# Side-chain replacements in an antibody Fv against a clostridial DUF1657 protein

The binder, an antibody Fv, covered a helical surface of a DUF1657 domain-containing protein from Clostridium. On this surface, nonpolar methionine, leucine and valine side chains lay among polar and charged ones. No experiments were involved: all structures and binding effects were computational predictions.

Target sequence: MPTGTKLETALASAKGLAADMKTFSLDTDNEQAKQMFNQLASTMDGVEQSLQSRLDFVKQQEPQYNK

Starting Fv: VH: EVQLVESGGGLVQPGGSLRLSCAASGFTLKYFMMNWVRQAPGKGLEWVGQIVSASLDGTTHYAESVKGRFTISRDDSKNSLYLQMNSLKTEDTAVYYCARIEFLGFLFRDYWGQGTTVTVSS VL: DIVMTQTPLSLSVTPGQPASISCKSSQSLLNLLGINVLNWVLQKPGQSPQRLIYEASNRDSGVPDRFSGSGSGTDFTLKISRVEAEDVGVYYCMQLLLPYTFGQGTKLEIK

Predicted starting complex, target first:
């Protein structure tokens, strides 16, 4: 089971990927690529939700996590 | 468990308007691409349109057959997806499904609602 | 729009025999990541559609291994090695390059 800190790191990476896909979409003139990057960004948002939900569960279940 | 429940179907005259709703549970709708797909009586499936996640300002895409007449939106506070249908035609008669359809299929499952029926008739 | 052409449109199969469905697209479904964005979808009688195969060849969770998908680019095939009564329904290929499009569907029946 990843620690809360590792989950927070993974969450930050997923947010970064989502932002990168959006930036790539804005930077390309190729319409097919633009649509693909928008879809990838949406997919990364879904991953972000899953990681956030897991982080919330870990924090709720083990509030004395510091031990 | 993920569930999608469509509502708002009914009988409407050509040229009329109708708004369909899709209530999502088991996931937070705004983080996912959401689709509307329709099926005319005795016919195949036809994709209607898509709205991307809220972080992309709700960018939408539509099939050419409905572009300019149909609008997809969502209400994050109600975890619900909508399809506003204007200038309805008899060829819009169909069962309408809302669906979470994943672009990268290994990451997420697809989910479909049970559908709501729209009949456009004089 | 990418046109998806399925053949046959109707298929009547003796239980235990194989079935094969072809799907051809009017342009390549290989995206910029090198992924064939082609799904196979089954609609059983009276039910909503369900995904069987994603990315041309990957079985979805819970799909029996008698189902297999193959192909790349513009030519795709779904095979059922031994048809069972529960396999009846309409099979669609679906491409996921926007705007999404479906094939016409192939109705599978038991004879």
């Amino acid at each position: 089971m990843p620690t809360g800190t590792k989950l927070e790191t993974a969450l930050a990476s997923a947010k970064g990927l989502a932002a990168d896909m959006k930036t790539f979409s804005l930077d390309t003139d190729n319409e097919q690529a633009k649509q693909m990057f928008n879809q990838l960004a949406s997919t990364m948002d879904g991953v972000e939700q899953s990681l956030q939900s897991r982080l919330d569960f870990v924090k709720q279940q083990e509030p004395q996590y510091n031990k | 468990e993920v569930q999608l429940v469509e509502s708002g179907g009914g009988l409407v005259q050509p040229g009329g308007s109708l708004r369909l709703s899709c209530a999502a549970s088991g996931f937070t709708l705004k983080y996912f691409m959401m689709n509307w797909v329709r099926q005319a009586p005795g016919k195949g499936l036809e994709w209607v349109g898509q709205i991307v996640s809220a972080s992309l300002d709700g960018t939408t895409h539509y099939a050419e057959s409905v572009k300019g007449r149909f609008t997809i939106s969502r209400d994050d506070s109600k975890n619900s997806l909508y399809l506003q249908m204007n200038s309805l035609k008899t060829e819009d008669t169909a069962v309408y499904y809302c669906a979470r359809i994943e672009f990268l299929g290994f990451l997420f499952r697809d989910y479909w609602g049970q559908g709501t029926t729209v009949t456009v008739s004089s | 729009d990418i046109v998806m052409t399925q053949t046959p449109l109707s298929l009547s199969v003796t239980p235990g025999q194989p079935a094969s469905i072809s799907c051809k697209s009017s342009q390549s479904l290989l995206n910029l990541l090198g992924i064939n964005v082609l799904n196979w979808v089954l609609q059983k009688p009276g039910q909503s559609p369900q995904r069987l195969i994603y990315e041309a060849s990957n079985r979805d969770s819970g799909v029996p291994d008698r189902f297999s998908g193959s192909g790349s680019g513009t030519d795709f095939t779904l095979k059922i090695s031994r048809v069972e009564a529960e396999d009846v329904g309409v099979y669609y290929c679906m491409q996921l390059l926007l705007p999404y499009t479906f094939g016409q569907g192939t109705k599978l029946e038991i004879k």

Binder residues are marked VH or VL, and numbering is sequential along each chain. In the starting model, CDR-H1 lay along target Q39 to Q49, CDR-H2 reached from target D45 across to K22, and CDR-H3 spanned target M36 to V47. The VL loops covered target Q35 to L40. Each mutant was made from, and compared with, the running best, initially the starting Fv.

## VH L56I, VH E102N and VH F103W

The first mutant combined VH L56I, E102N and F103W. VH L56 had packed against target K22, N38 and A41, VH E102 had hydrogen-bonded to target T43, and VH F103 had rested on target M36, Q39 and L40. The mutant was inferior by the score and was dropped. No reliable binding geometry emerged, so the effects of altered branching, lost charge and a larger ring could not be separated.

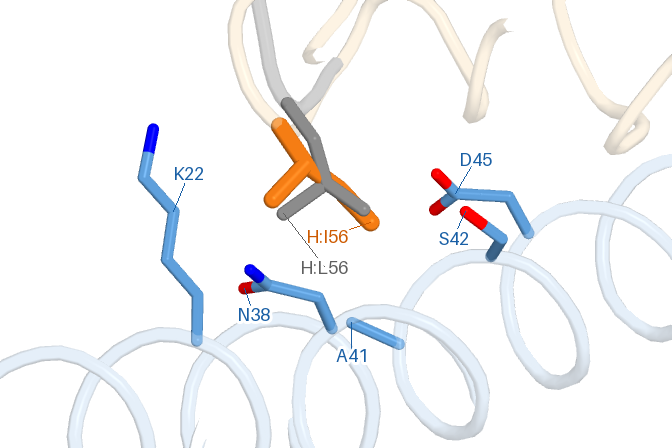
VH L56I near target K22, N38 and A41, with the old side chain in gray, the new one in orange and target residues in blue. In every panel, a dashed line is a polar contact in that particular model; some don't hold up in repeat predictions, and the text doesn't count them.

## VH L104H

VH L104, which lay against target L40, was replaced by histidine. Predicted binding was weaker, and leucine stayed. The complex could not be modelled with confidence, but a polar imidazole is plausibly a poorer partner for a leucine side chain.

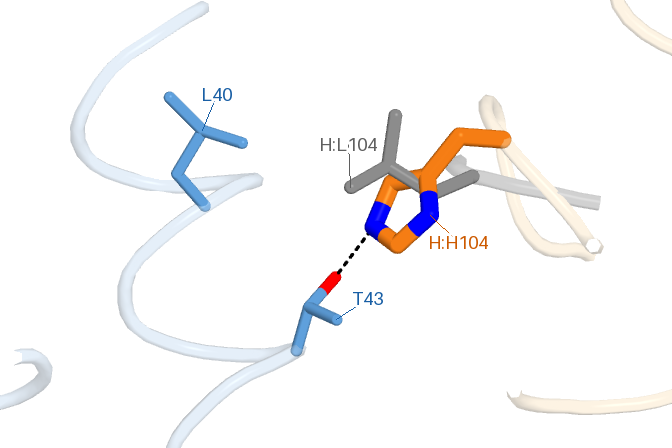
VH L104H beside target L40 and T43.

## VH M33S

VH M33S shortened a side chain that had touched target Q39 and S42. The replacement was predicted to be neutral and was not retained. Serine formed a hydrogen bond to target S42 and the Fv shifted, bringing VH T28 against target Q49 and VH Y31 against target E48. These gains may have offset the lost methionine packing.

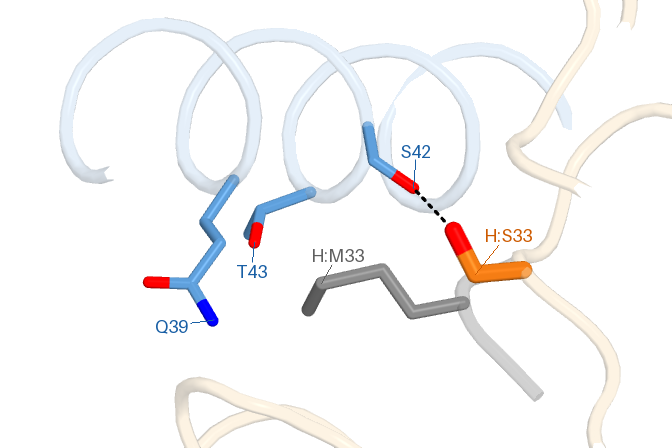
VH M33S with target Q39, S42 and T43.

## VH M33D, VH V52M and VL L97Y

VH M33D, VH V52M and VL L97Y were introduced together. VH M33 had contacted target Q39 and S42, VH V52 had only grazed target S42, and VL L97 had lacked a consistent partner. The combination was predicted to strengthen binding and became the running best.

VH D33 hydrogen-bonded to target S42, VH M52 brushed target N38, and VL Y97 packed against target Q32. The Fv shifted, adding a backbone hydrogen bond from VH T28 to target Q49 and placing VH Y31 on target E48 and VH F32 on target Q49. This mutant alone could not show which replacement was responsible.

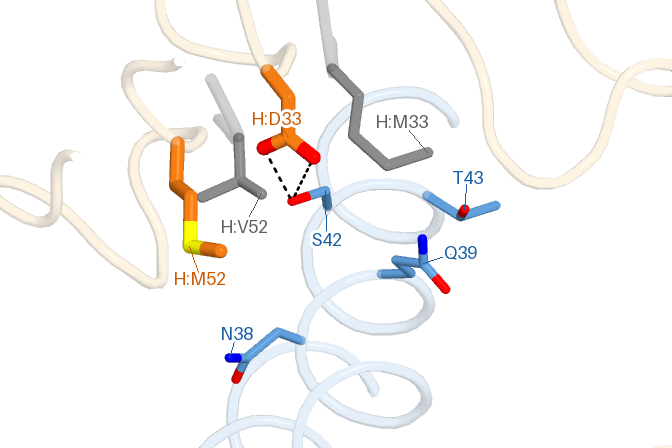
VH M33D and VH V52M with target N38, Q39, S42 and T43.

## VL L32W

Tryptophan replaced VL L32, which sat on target A33 and M36. The change was predicted to be deleterious and was discarded. The indole kept those partners and also reached target N30. Elsewhere, VH M52 and VH L104 gained packing, while VH L56 lost touch with target K22. The contacts did not clearly explain the result.

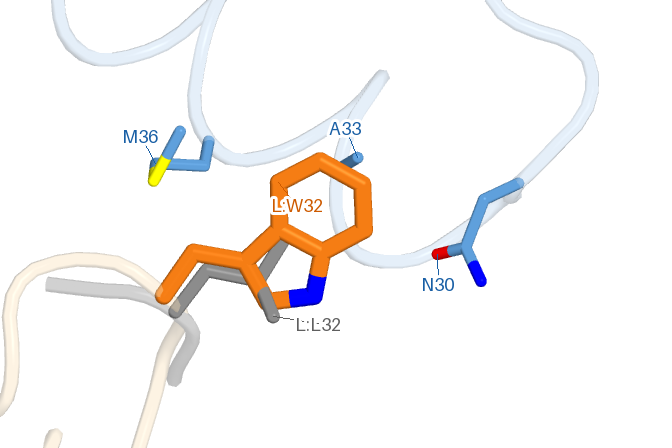
VL L32W beside target N30, A33 and M36.

## VH F103Q

VH F103Q exchanged a ring lying on target Q39 and L40 for a polar amide. This mutant was inferior by the score, so phenylalanine remained. Glutamine held on to target Q39 but not L40, which VH L104 now contacted. The ring probably covered this partly nonpolar patch more effectively.

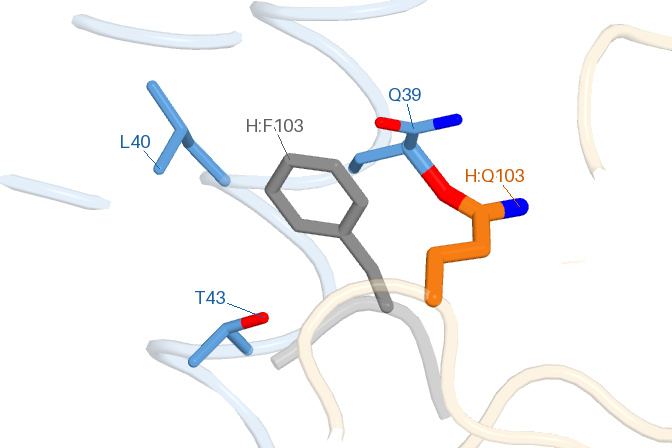
VH F103Q with target Q39, L40 and T43.

## VH D33T

VH D33, hydrogen-bonded to target S42, was changed to threonine. Predicted binding was stronger, and the mutant became the running best. Threonine preserved the bond and added a backbone hydrogen bond to the same serine, while VH M52 settled against target N38. Serine and aspartate had also bonded to target S42, so the advantage may have come from threonine's branched shape positioning the backbone.

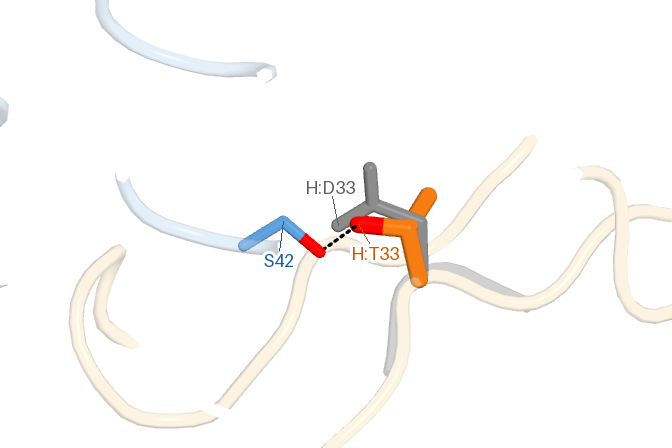
VH D33T next to target S42.

## VH L104Y

In the running best, VH L104 touched target T43. Replacing it with tyrosine was predicted to weaken binding, and leucine was kept. The tyrosine hydrogen-bonded to the backbone of target M36 and lay on target Q39 and L40. Although hydrogen bonds appeared elsewhere too, VH F103 lost target L40, and the backbone bonds from VH T33 to target S42 and from VL L96 to target Q39 disappeared. The larger ring seemed to gain its contacts at its neighbours' expense.

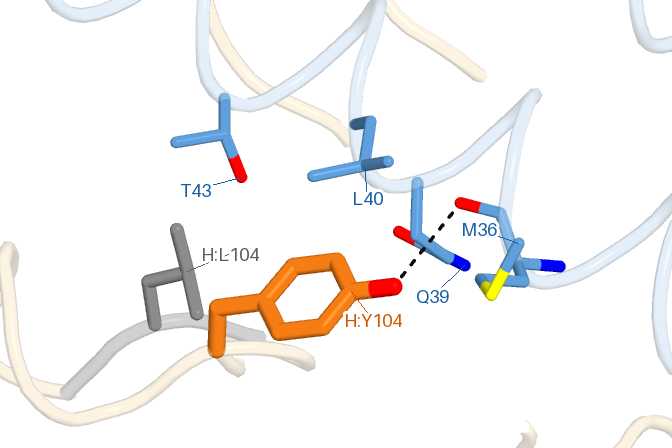
VH L104Y among target M36, Q39, L40 and T43.

## VH D57G

VH D57G removed a carboxylate that formed a salt bridge with target K22. Predicted binding was much weaker, and the running best was unchanged. Glycine made no lasting contact, and hydrogen bonds were also lost from the VH Y31 backbone to target G46, and from VH S53 and the VH T33 backbone to target S42. Losing the charge pair, perhaps together with glycine's flexibility, appeared to loosen both CDR-H2 and CDR-H1.

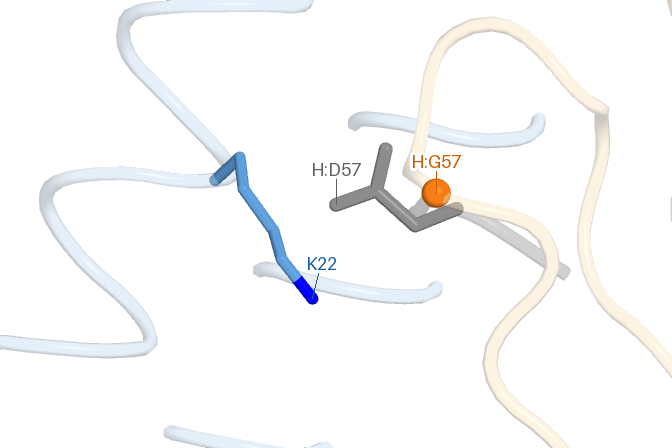
VH D57G with target K22.

## VL Y97L

VL Y97, which rested on target Q32, was returned to the original leucine. The reversion was predicted to be deleterious, so tyrosine was carried forward. Leucine scarcely reached target Q32. Despite some gains elsewhere, VL L98 lost its backbone hydrogen bond to target Q35, and VH L56 left target K22. This isolated a contribution from the tyrosine, probably owing to its longer reach and flat packing face.

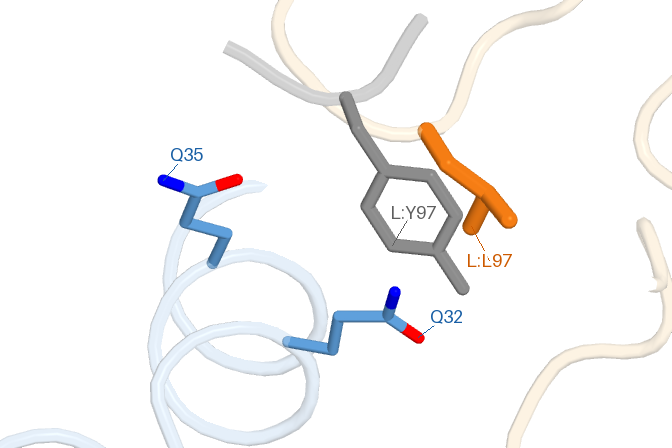
VL Y97L near target Q32 and Q35.

## VH A54K

Lysine replaced VH A54, which had made only glancing contact with target D45. The mutant was superior by the score and became the running best. VH K54 formed a salt bridge with target E48 and a backbone hydrogen bond to target D45, although VH M52 no longer packed against target N38. A long, positive side chain likely suited this acidic stretch of helix.

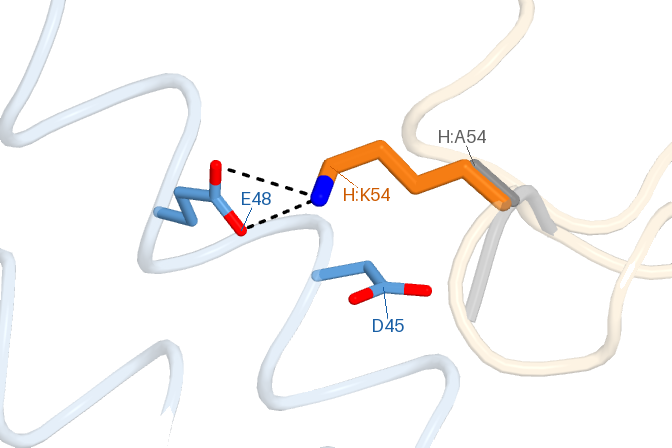
VH A54K with target D45 and E48.

## VH Y31F

VH Y31F removed the hydroxyl from a residue that lay across target D45, E48 and Q49 and shared a backbone-to-backbone hydrogen bond with target G46. Predicted binding was essentially unchanged, and tyrosine stayed. Phenylalanine reproduced all these contacts, suggesting that the ring and main chain mattered more than the hydroxyl.

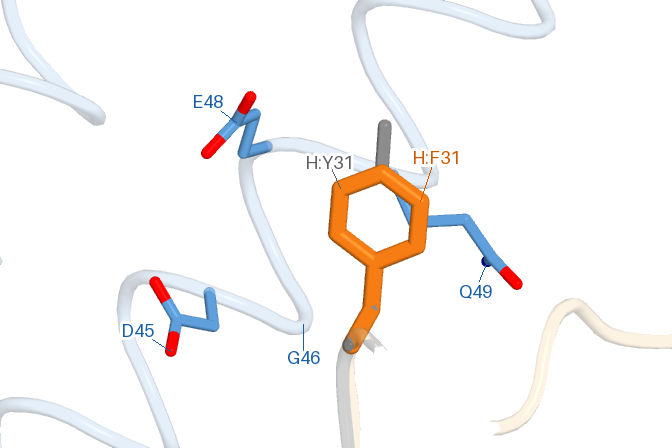
VH Y31F with target D45, G46, E48 and Q49.

## VH F108N

VH F108, which covered target G46 and V47, was changed to asparagine. The replacement was predicted to be strongly deleterious and was rejected. No dependable model of the complex was obtained. Glycine leaves a shallow hollow on a helix, and a small polar amide probably could not cover that hollow and the adjacent valine as the ring had.

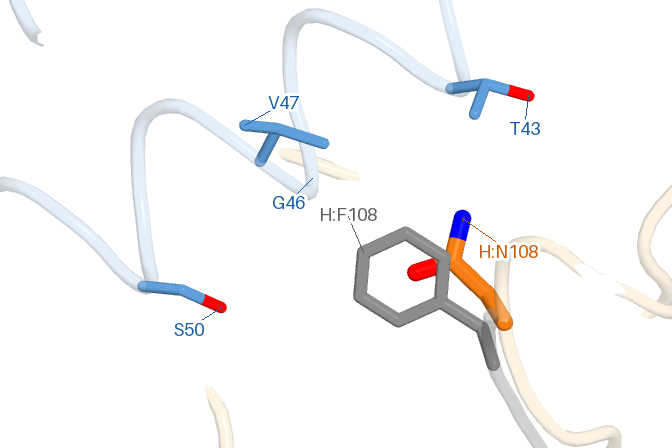
VH F108N laid onto the earlier design's pose, with target T43, G46, V47 and S50.

## VH S53Y

VH S53Y enlarged a residue that both packed against and hydrogen-bonded to target S42 and D45. By the score the mutant was far inferior, and serine was retained. The placement of the Fv became uncertain. A position so close to the helix most likely had room for a small hydroxyl side chain but not for a phenol ring.

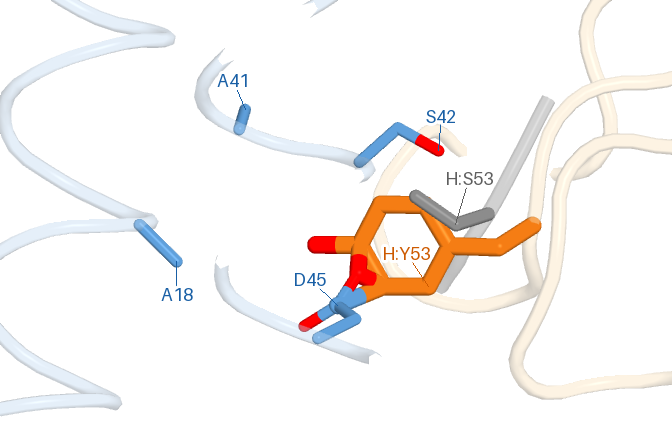
VH S53Y with target A18, A41, S42 and D45.

## VH L56K

Lysine was substituted for VH L56, which nestled among target K22, N38 and A41. This was predicted to weaken binding greatly, and the mutant was set aside. Its contacts could not be assigned reliably. A positive charge beside target K22, in place of compact nonpolar packing, was a plausible cause.

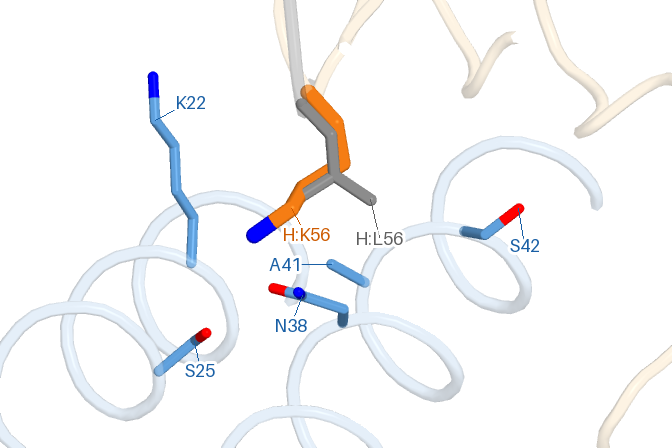
VH L56K superimposed on the earlier design's pose, with target K22, S25, N38, A41 and S42.

## VH S55G, VH L56I and VL Y97E

This mutant combined VH S55G, VH L56I and VL Y97E. VH S55 had bonded to target D45 through both side chain and backbone, VH L56 had contacted target K22, N38 and A41, and VL Y97 had lain on target Q32. Predicted binding was far weaker, and none of the replacements was kept.

Glycine retained only the backbone bond, isoleucine traded target K22 for S42, and glutamate hardly met target Q32. Added packing by VH M52 and VH L104 apparently did not compensate. Any of the replacements could have contributed, and their shares were unresolved.

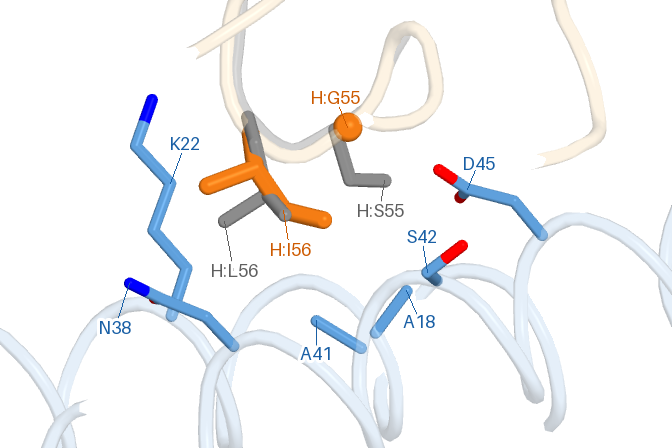
VH L56I and VH S55G with target K22, N38, A41, S42 and D45.

## The resulting Fv

The best design overall was the running best established by VH A54K. It differed from the start by VH M33T, VH V52M, VH A54K and VL L97Y, was far superior by the score, and had a confidently predicted interface. VH V52M was never examined alone, so its value remained unknown.

Final Fv: VH: EVQLVESGGGLVQPGGSLRLSCAASGFTLKYFTMNWVRQAPGKGLEWVGQIMSKSLDGTTHYAESVKGRFTISRDDSKNSLYLQMNSLKTEDTAVYYCARIEFLGFLFRDYWGQGTTVTVSS VL: DIVMTQTPLSLSVTPGQPASISCKSSQSLLNLLGINVLNWVLQKPGQSPQRLIYEASNRDSGVPDRFSGSGSGTDFTLKISRVEAEDVGVYYCMQLYLPYTFGQGTKLEIK

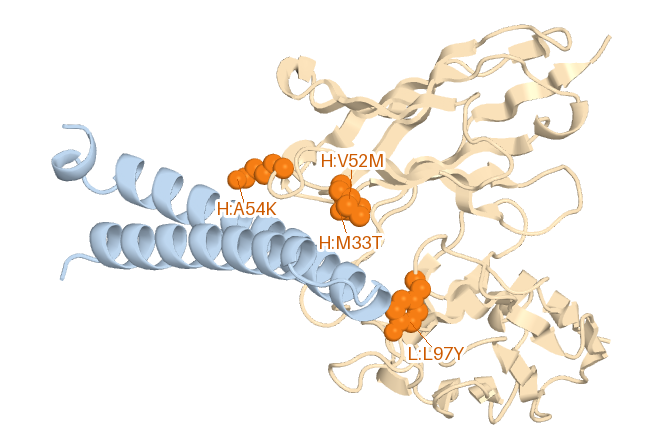
The whole final complex, with the target in pale blue, the binder in pale orange and side chains that differ from the start as orange spheres.

## What the predictions favored

At the polar centre of the site, the predictions favored small hydroxyl side chains: VH T33, S53 and S55, hydrogen-bonded to target S42 and D45. On the flanks they favored complementary charges, with acidic VH D57 facing target K22 and basic VH K54 facing target E48.

Aromatic rings supplied much of the surrounding packing: VH F108 over target G46 and V47, VH F103 on target Q39 and L40, VL Y97 on target Q32, and either tyrosine or phenylalanine at VH 31. Leucine was preferred to the alternatives tried at VH 56, VH 104 and VL 32.

The single replacements most strongly disfavored put a bulky ring at VH 53, a positive charge at VH 56, glycine at VH 57 or a small polar residue at VH 108. The predictions also argued against larger rings at VL 32 and VH 104, where extra local contacts came with losses elsewhere in the interface.